Researcher: The target is cysteine dioxygenase from Gammaproteobacteria: MSGVSKLLYRFTAGRPCRLIHRHKNERYLERYWLGRVFGVTAYLHRFVARDADDWVHDHPWGWSVAIVLTGRYQEERLKWFDPAVGWTSVFRVLRAGRINIIRGQDFHRITDCQPETWTLFIHGPRRKGWGFLEKSEAVVCYYQPYDTAVSHQWHTRVPTGRNADRAPLPRAA

The starting nanobody, numbered sequentially along its chain, is: EVQLVESGGGLVQAGGSLRLSCVASGITGGLIKMAWYRQPPGNERDWVATIILRRTYYADSVKGRFTVSRDNAKNTLYLQMNSLEPEDTATYYCWDEDQYIWGQGTLVTVSS

Predicted starting complex, target first:
């Protein structure tokens, strides 16, 4: 466990904390609200399990930036896709200090993640719907919309990190 | 503002069936990532089932007996509970992952 992770854990004890679980209620991601100014929103993300997203997806905002503060993750990023042909991907490992720029039209997913990875995530205003790409044998790929109403107020409905059922710090070796 | 209201709970004999409903209001994009949880008397809230788009997932204790589904035209999430056992007695809650909100709960009592 890095010293940066320990500092971030202590800092986020006072921040609104949304717990994001996998479909079987397994720990995966902790999202900490930092603020919103002129439509620009910032979170800290703490990945607490070695896991991957199920689907590649796009985003509702025109731009976003993920900055790896400690740890690492692997990203699948689509170079292109075509419903009749499929898609081609590039895989990248992003380590501490790296910046990942994600435009609203980019399709990506996390394919692996070192537990106790922390990222700073910043995004602009919502500008479009978003969704997932799925593969099937009959149609090589297709876009499945995932556009919900508004959830931008979640930070008013969650406990702080110290009061949330967040994953404990890993034991020091 | 999104609100979730569960209904359909009640008293049922062991081996019986119930269908719970969760009606969502204030939603314009449909119900996409939803779940059912339950809280047995004197115990913590346990996960029961999740529906994400067209995929469904179940806790081992209810797999094969419970079915989650939704009707986006009615903004309603359902839980069909068959072969009920006394251990299924709990307050059942609807959960919207995207909106991060709970319903108020509906009580299911299964008598032996």
């Amino acid at each position: 466990m890095s010293g940066v992770s320990k500092l971030l854990y202590r800092f986020t004890a006072g921040r609104p904390c949304r717990l994001i679980h996998r479909h079987k209620n397994e720990r995966y991601l902790e999202r900490y609200w930092l603020g919103r100014v002129f439509g620009v929103t910032a979170y800290l993300h703490r990945f607490v399990a070695r896991d991957a997203d199920d689907w590649v997806h796009d985003h509702p905002w025109g731009w976003s930036v993920a900055i790896v503060l400690t740890g690492r993750y692997q990203e699948e990023r689509l170079k292109w896709f075509d419903p009749a042909v499929g898609w081609t991907s590039v895989f990248r490992v992003l380590r501490a200090g790296r910046i990942n720029i994600i435009r609203g039209q980019d399709f990506h997913r996390i394919t692996d993640c070192q537990p106790e990875t922390w990222t700073l995530f910043i995004h602009g205003p919502r500008r479009k719907g978003w969704g997932f790409l799925e593969k099937s044998e009959a149609v090589v790929c297709y876009y499945q919309p995932y556009d919900t109403a508004v959830s931008h107020q979640w930070h008013t409905r969650v406990p702080t990190g110290r009061n949330a059922d967040r994953a404990p710090l890993p034991r020091a070796a | 503002e999104v609100q979730l209201v569960e209904s359909g709970g009640g008293l049922v004999q062991a081996g019986g069936s119930l269908r719970l409903s969760c009606v969502a209001s204030g939603i314009t994009g449909g119900l996409i990532k939803m779940a059912w949880y339950r809280q047995p008397p004197g115990n913590e809230r346990d996960w029961v089932a999740t529906i994400i788009l067209r995929r469904t997932y179940y806790a081992d204790s209810v797999k094969g007996r419970f079915t989650v589904s939704r009707d986006n035209a009615k903004n309603t999430l359902y839980l069909q509970m068959n072969s009920l056992e006394p251990e299924d007695t709990a307050t059942y809650y609807c959960w919207d992952e995207d909106q991060y909100i709970w319903g108020q709960g509906t009580l299911v009592t299964v008598s032996s």

Modeller: All structures and outcomes here are computed predictions, not measurements.

Researcher: What does Ile32→Phe/Tyr57→Thr/Gln99→Asn do to the binder?

Modeller: Predicted binding is weaker, so the starting design remains our reference. There, Ile32 in CDR1 rests against target Tyr146 and Thr148, Tyr57 in CDR2 meets target His23, and the backbone of Gln99 in CDR3 hydrogen-bonds to target Arg157. The mutant cannot be placed reliably, leaving the cause unclear.

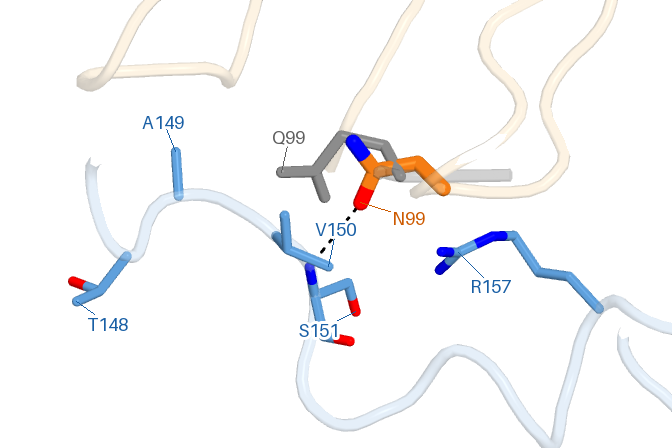
Gln99→Asn near target Val150 and Arg157, with the old side chain gray, the new one orange and target residues blue. These views use one predicted model apiece and draw its polar contacts as dashes; the description keeps to bonds found in a majority of the models.

Researcher: And Lys33→Tyr/Tyr57→Asn/Gln99→Tyr?

Modeller: Predicted binding is essentially unchanged, and the reference stays. Tyr33 keeps the contact with target Tyr146 and Tyr99 adds target Val150, while the smaller Asn57 only grazes target His23. Elsewhere, new salt bridges may offset lost hydrogen bonds.

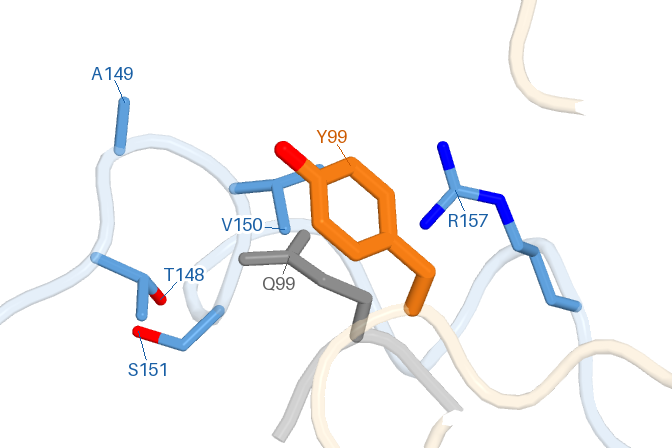
Gln99→Tyr near target Ala149, Val150 and Arg157.

Researcher: How does Thr50→Asn/Leu53→Tyr/Tyr100→Ile fare?

Modeller: It outperforms the reference in silico and replaces it. Asn50 preserves a hydrogen bond to the target's His23 backbone. Tyr53 leaves target Phe132 but reaches Trp55 and hydrogen-bonds to Glu134. Ile100 gives up a bond to the target's Leu19 backbone, keeps Arg18 and Val158, and adds Trp154 and Arg157. A branched aliphatic side chain may fit that patch better than a ring, though no change is isolated.

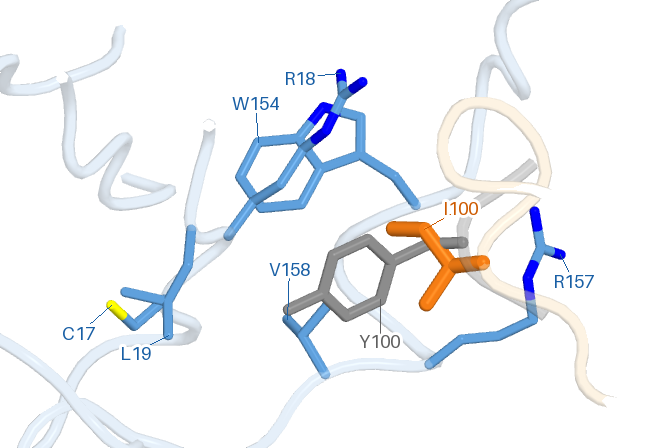
Tyr100→Ile among target Arg18, Trp154, Arg157 and Val158.

Researcher: What about Tyr53→Arg/Glu97→Gln/Gln99→Leu?

Modeller: It is predicted to destabilize the complex greatly, and no dependable pose emerges. The binder loses the ring lying against target Trp55, Glu134 and Gln144, and Leu99 cannot make glutamine's hydrogen bond to the target's Ala149 backbone. Either could matter; binder Glu97 has only marginal contacts in the reference.

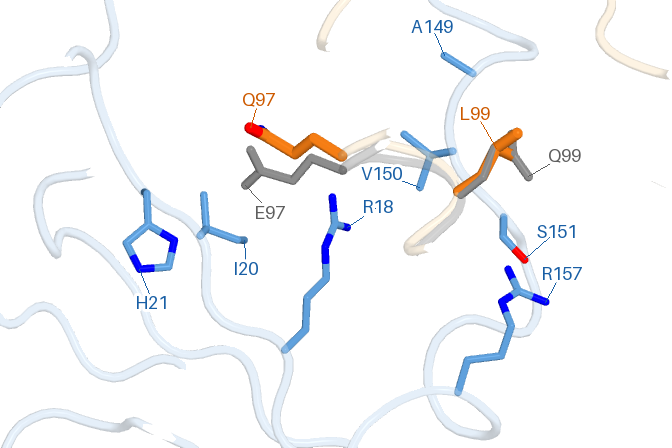
Glu97→Gln/Gln99→Leu, overlaid on the earlier pose, near target Arg18, Ala149 and Arg157.

Researcher: What happens with Thr28→Arg/Glu97→Trp/Ile100→His?

Modeller: Predicted binding is far weaker. Bulky residues replace two that scarcely reach the target, and polar histidine replaces the isoleucine beside target Trp154 and Val158. Crowding or poorer hydrophobic contact is plausible, but the mutant's placement is too uncertain to tell.

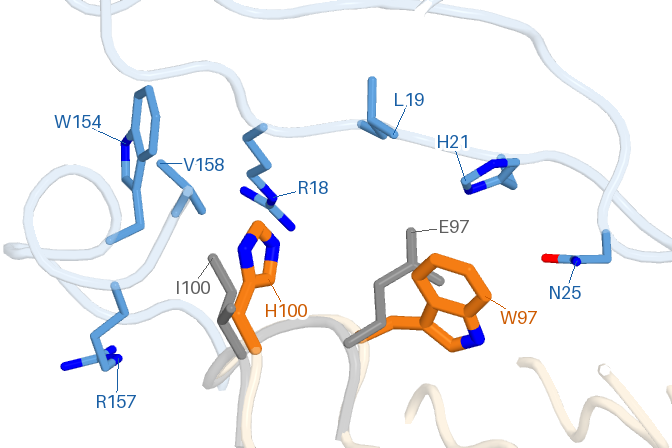
Glu97→Trp/Ile100→His, overlaid on the earlier pose, near target Arg18, His21 and Trp154.

Researcher: And Asp98→Gly alone?

Modeller: This is predicted to strengthen binding, and the mutant becomes the reference. Aspartate's salt bridge to target Arg18 disappears, but glycine hydrogen-bonds through its backbone to target Tyr146 and Ser151. Binder Lys33 also gains contact with target Phe132 and Tyr146. Removing the side chain may let the loop settle more comfortably, outweighing the lost charge pair.

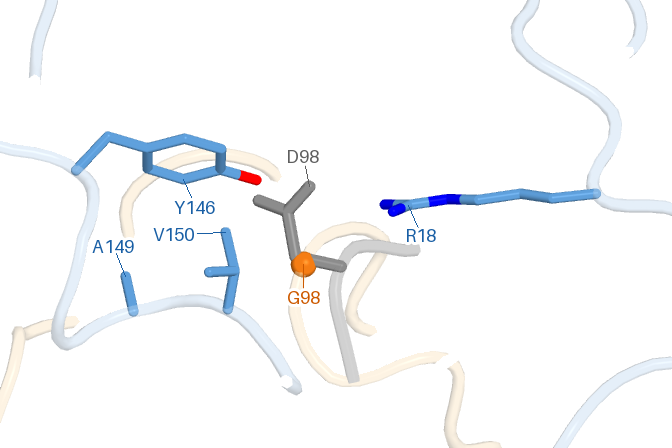
Asp98→Gly beside target Arg18, Tyr146, Ala149 and Val150.

Researcher: What does Gly98→Leu do at that same position?

Modeller: It underperforms in silico, so glycine stays. Leucine reaches target Trp130 but loses the backbone bonds to Tyr146 and Ser151, and binder Lys33 loses its aromatic partners. That suggests a close backbone approach matters more here than added hydrophobic surface.

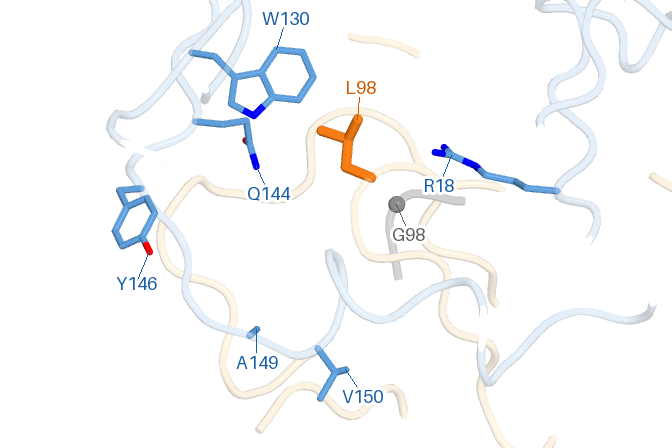
Gly98→Leu near target Trp130, Gln144 and Tyr146.

Researcher: How about Arg54→Leu in CDR2?

Modeller: Predicted binding is much weaker. Arginine forms a salt bridge with target Glu134, whereas leucine merely brushes Glu134 and Tyr142. Binder Lys33 and Gly98 also lose hold of target Tyr146, so the arginine may help seat the wider interface.

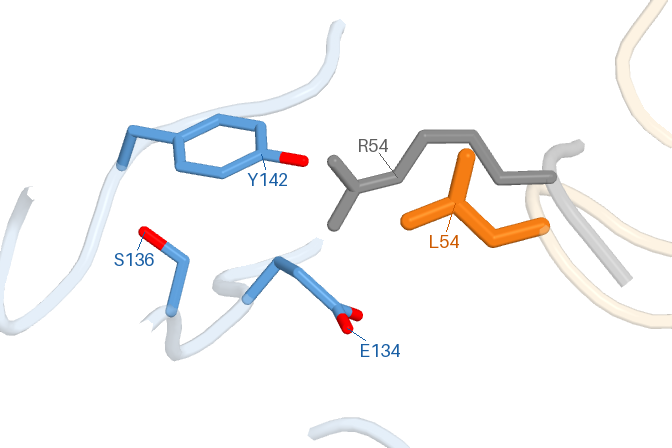
Arg54→Leu near target Glu134, Ser136 and Tyr142.

Researcher: And Thr28→Ile/Tyr57→Trp/Gly98→His?

Modeller: The mutant underperforms by a wide margin in silico, with no trustworthy geometry. In the reference, Thr28 skims target Thr148 and Tyr57 lies against target His23 and Lys24. Histidine's bulk at binder position 98 is a suspect, given the leucine result, but the other changes may contribute.

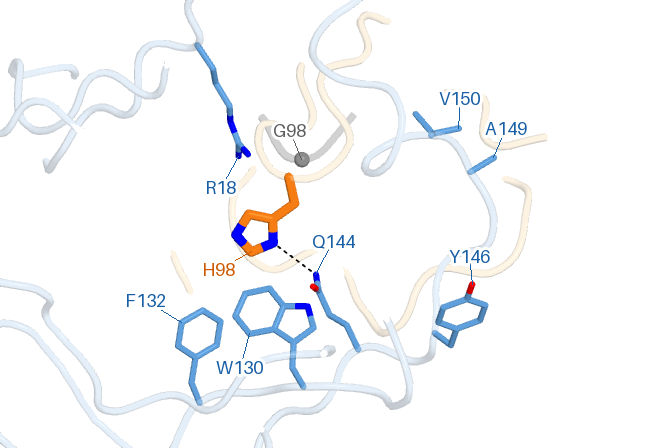
Gly98→His near target Trp130, Phe132 and Tyr146.

Researcher: What comes of Tyr53→Leu/Tyr58→Leu/Gln99→Glu?

Modeller: Together they are predicted to stabilize the complex, giving a new reference. The restored Leu53 nestles against target Trp55, Phe132 and Gln144. Glu99 lies along target Thr148 and Ala149, keeps the bonds to Ala149 and Arg157, and adds one to the Val150 backbone. A carboxylate is a good acceptor for backbone amides, which may help, though the credit cannot be divided. Binder position 58 makes no lasting target contact before or after.

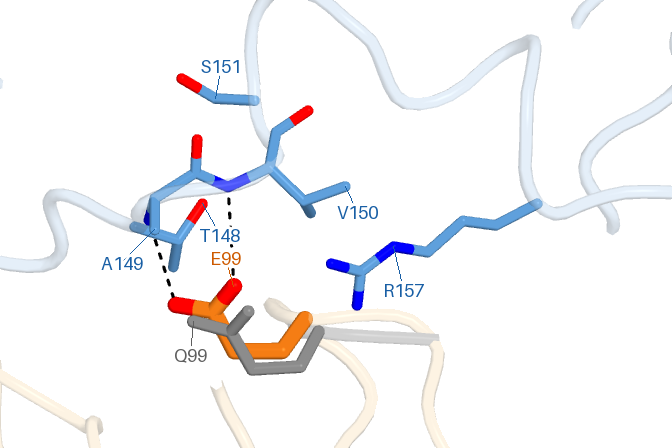
Gln99→Glu beside target Thr148, Ala149, Val150 and Arg157.

Researcher: How does Leu53→Pro/Tyr57→His/Ile100→Val compare?

Modeller: It is predicted to weaken binding sharply. The binder shifts, with Pro53 losing target Trp55 and Phe132, and the shorter Val100 retaining only target Arg18 and Trp154. His57 keeps tyrosine's partners. Thinner packing in both loops is a likely explanation.

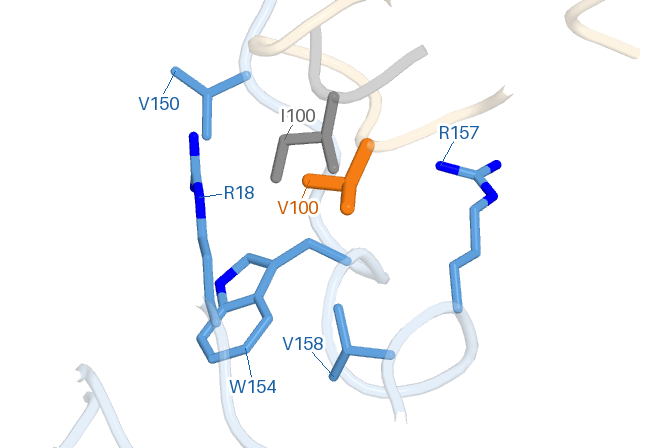
Ile100→Val among target Arg18, Val150, Trp154 and Val158.

Researcher: What about Glu99→Tyr by itself?

Modeller: It performs about equally in silico, so glutamate is retained. Tyrosine leans on target Thr148 and Val150 without glutamate's hydrogen bonds, while binder Arg55 gains a salt bridge to target Asp54. Those hydrogen bonds therefore seem replaceable by other contacts.

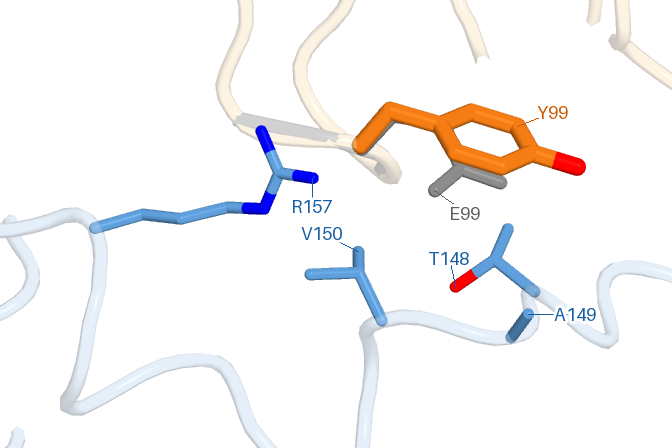
Glu99→Tyr beside target Thr148, Ala149 and Val150.

Researcher: And Ile32→Val/Asn50→Thr/Ile100→Asp?

Modeller: A large destabilization is predicted, and the binder's position is unresolved. Val32 shortens a side chain that meets target Gln144 and Tyr146, while Thr50 restores a residue already able to bond to target His23. Aspartate's charge beside target Val150, Trp154 and Val158 could be costly despite the nearby arginines.

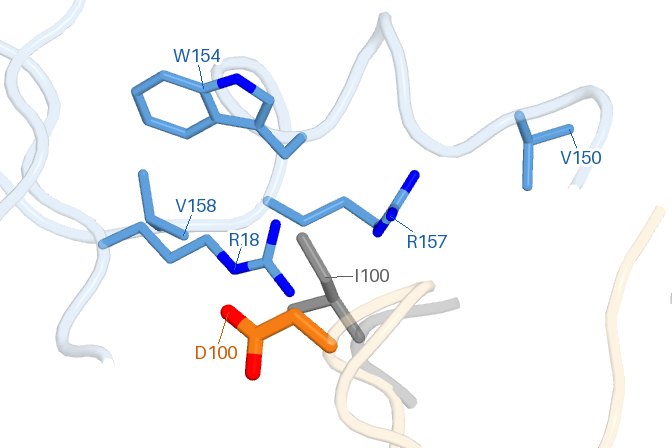
Ile100→Asp among target Arg18, Trp154, Arg157 and Val158.

Researcher: What does Leu53→Phe do?

Modeller: Predicted binding holds level, and leucine stays. Both side chains touch target Trp55, Phe132 and Gln144, so this patch appears to accept either hydrophobic shape without rewarding the larger one.

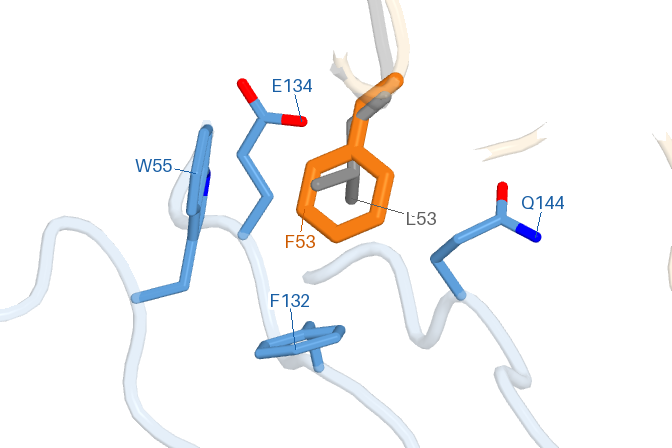
Leu53→Phe near target Trp55, Phe132 and Gln144.

Researcher: How about Arg54→Lys/Tyr57→Asn/Ile100→Gln?

Modeller: This mutant underperforms the reference in silico. Lys54 forms a salt bridge with target Glu134, which Arg54 by now only grazes, and Asn57 adds a bond to the target's His23 backbone. However, Gln100 loses target Val150, Trp154 and Arg157, and neighbouring binder Glu99 loosens. The polar gains apparently fail to repay the lost packing.

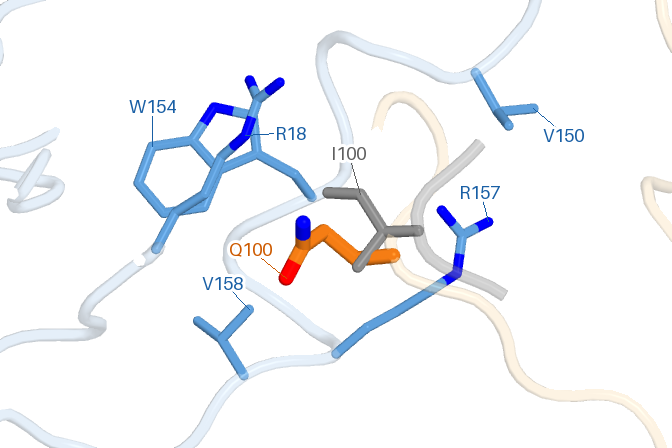
Ile100→Gln among target Val150, Trp154, Arg157 and Val158.

Researcher: What happens with Gly29→Thr/Arg55→Lys/Ile100→Thr?

Modeller: Binding is predicted to be far weaker. Thr29 gains contact with target Tyr146 and Asp147, but Lys55 largely withdraws from target Trp55. Thr100 keeps only target Arg18 and Val158, and binder Glu99 loses its bonds to the target's Ala149 and Val150 backbone. Losing arginine's flat surface, isoleucine's nonpolar bulk, or both could be responsible.

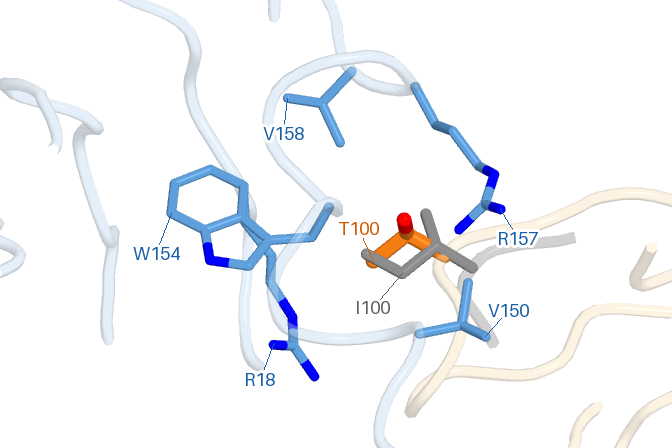
Ile100→Thr among target Arg18, Val150, Trp154 and Val158.

Researcher: And Asn50→Pro/Tyr57→Phe/Ile100→Phe?

Modeller: It underperforms severely in silico, with no reliable structure to explain why. Proline cannot donate Asn50's hydrogen bond to target His23, Phe57 drops a hydroxyl from the ring beside target His23 and Lys24, and Phe100 may fit poorly against target Trp154.

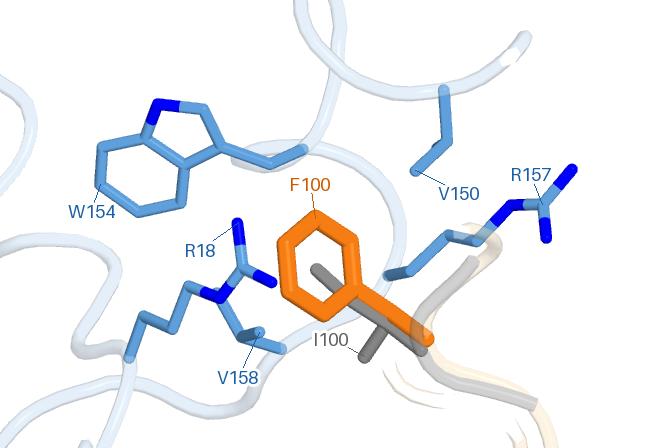
Ile100→Phe, overlaid on the earlier pose, among target Arg18, Trp154 and Val158.

Researcher: Which design is best overall?

Modeller: The one carrying Thr50→Asn/Tyr58→Leu/Asp98→Gly/Gln99→Glu/Tyr100→Ile. Its predicted binding is far stronger than the starting design's, with moderate confidence in the modelled interface. Its sequence is: EVQLVESGGGLVQAGGSLRLSCVASGITGGLIKMAWYRQPPGNERDWVANIILRRTYLADSVKGRFTVSRDNAKNTLYLQMNSLEPEDTATYYCWDEGEIIWGQGTLVTVSS

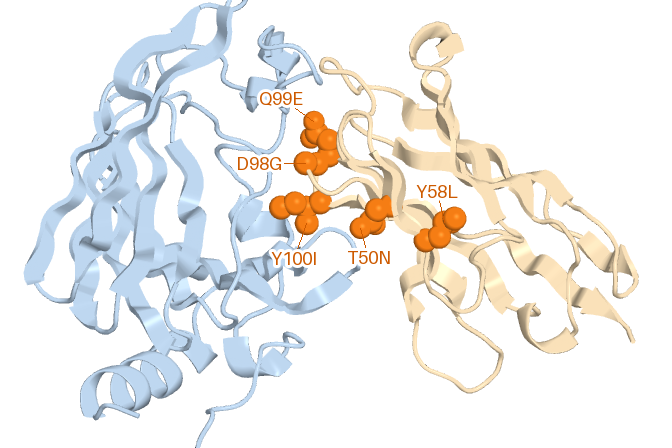
The whole final complex, with the target pale blue, the binder pale orange and side chains differing from the start as orange spheres.

Researcher: What does this target want from a binder?

Modeller: In CDR3, the predictions favor glycine at 98, with its backbone against target Tyr146, and isoleucine at 100, among target Arg18, Val150, Trp154, Arg157 and Val158. Single changes support the glycine; the case for isoleucine is consistent but rests on combined changes. Position 99 accepts glutamate or tyrosine.

In CDR2, they favor leucine or phenylalanine at 53 against target Trp55 and Phe132, and arginine over leucine at 54 near target Glu134, although that salt bridge does not persist. The best design also keeps a hydrogen-bond donor at 50, Ile52 and Tyr57 around target His23, and Arg55 against target Trp55. Its Ile32 and Lys33 cover target Tyr146, while framework Tyr37 and Trp47 meet target Asn25.

The predictions argue against bulk at binder position 98 and, less certainly, against shorter, polar or aromatic side chains at 100, or trading close packing for extra salt bridges.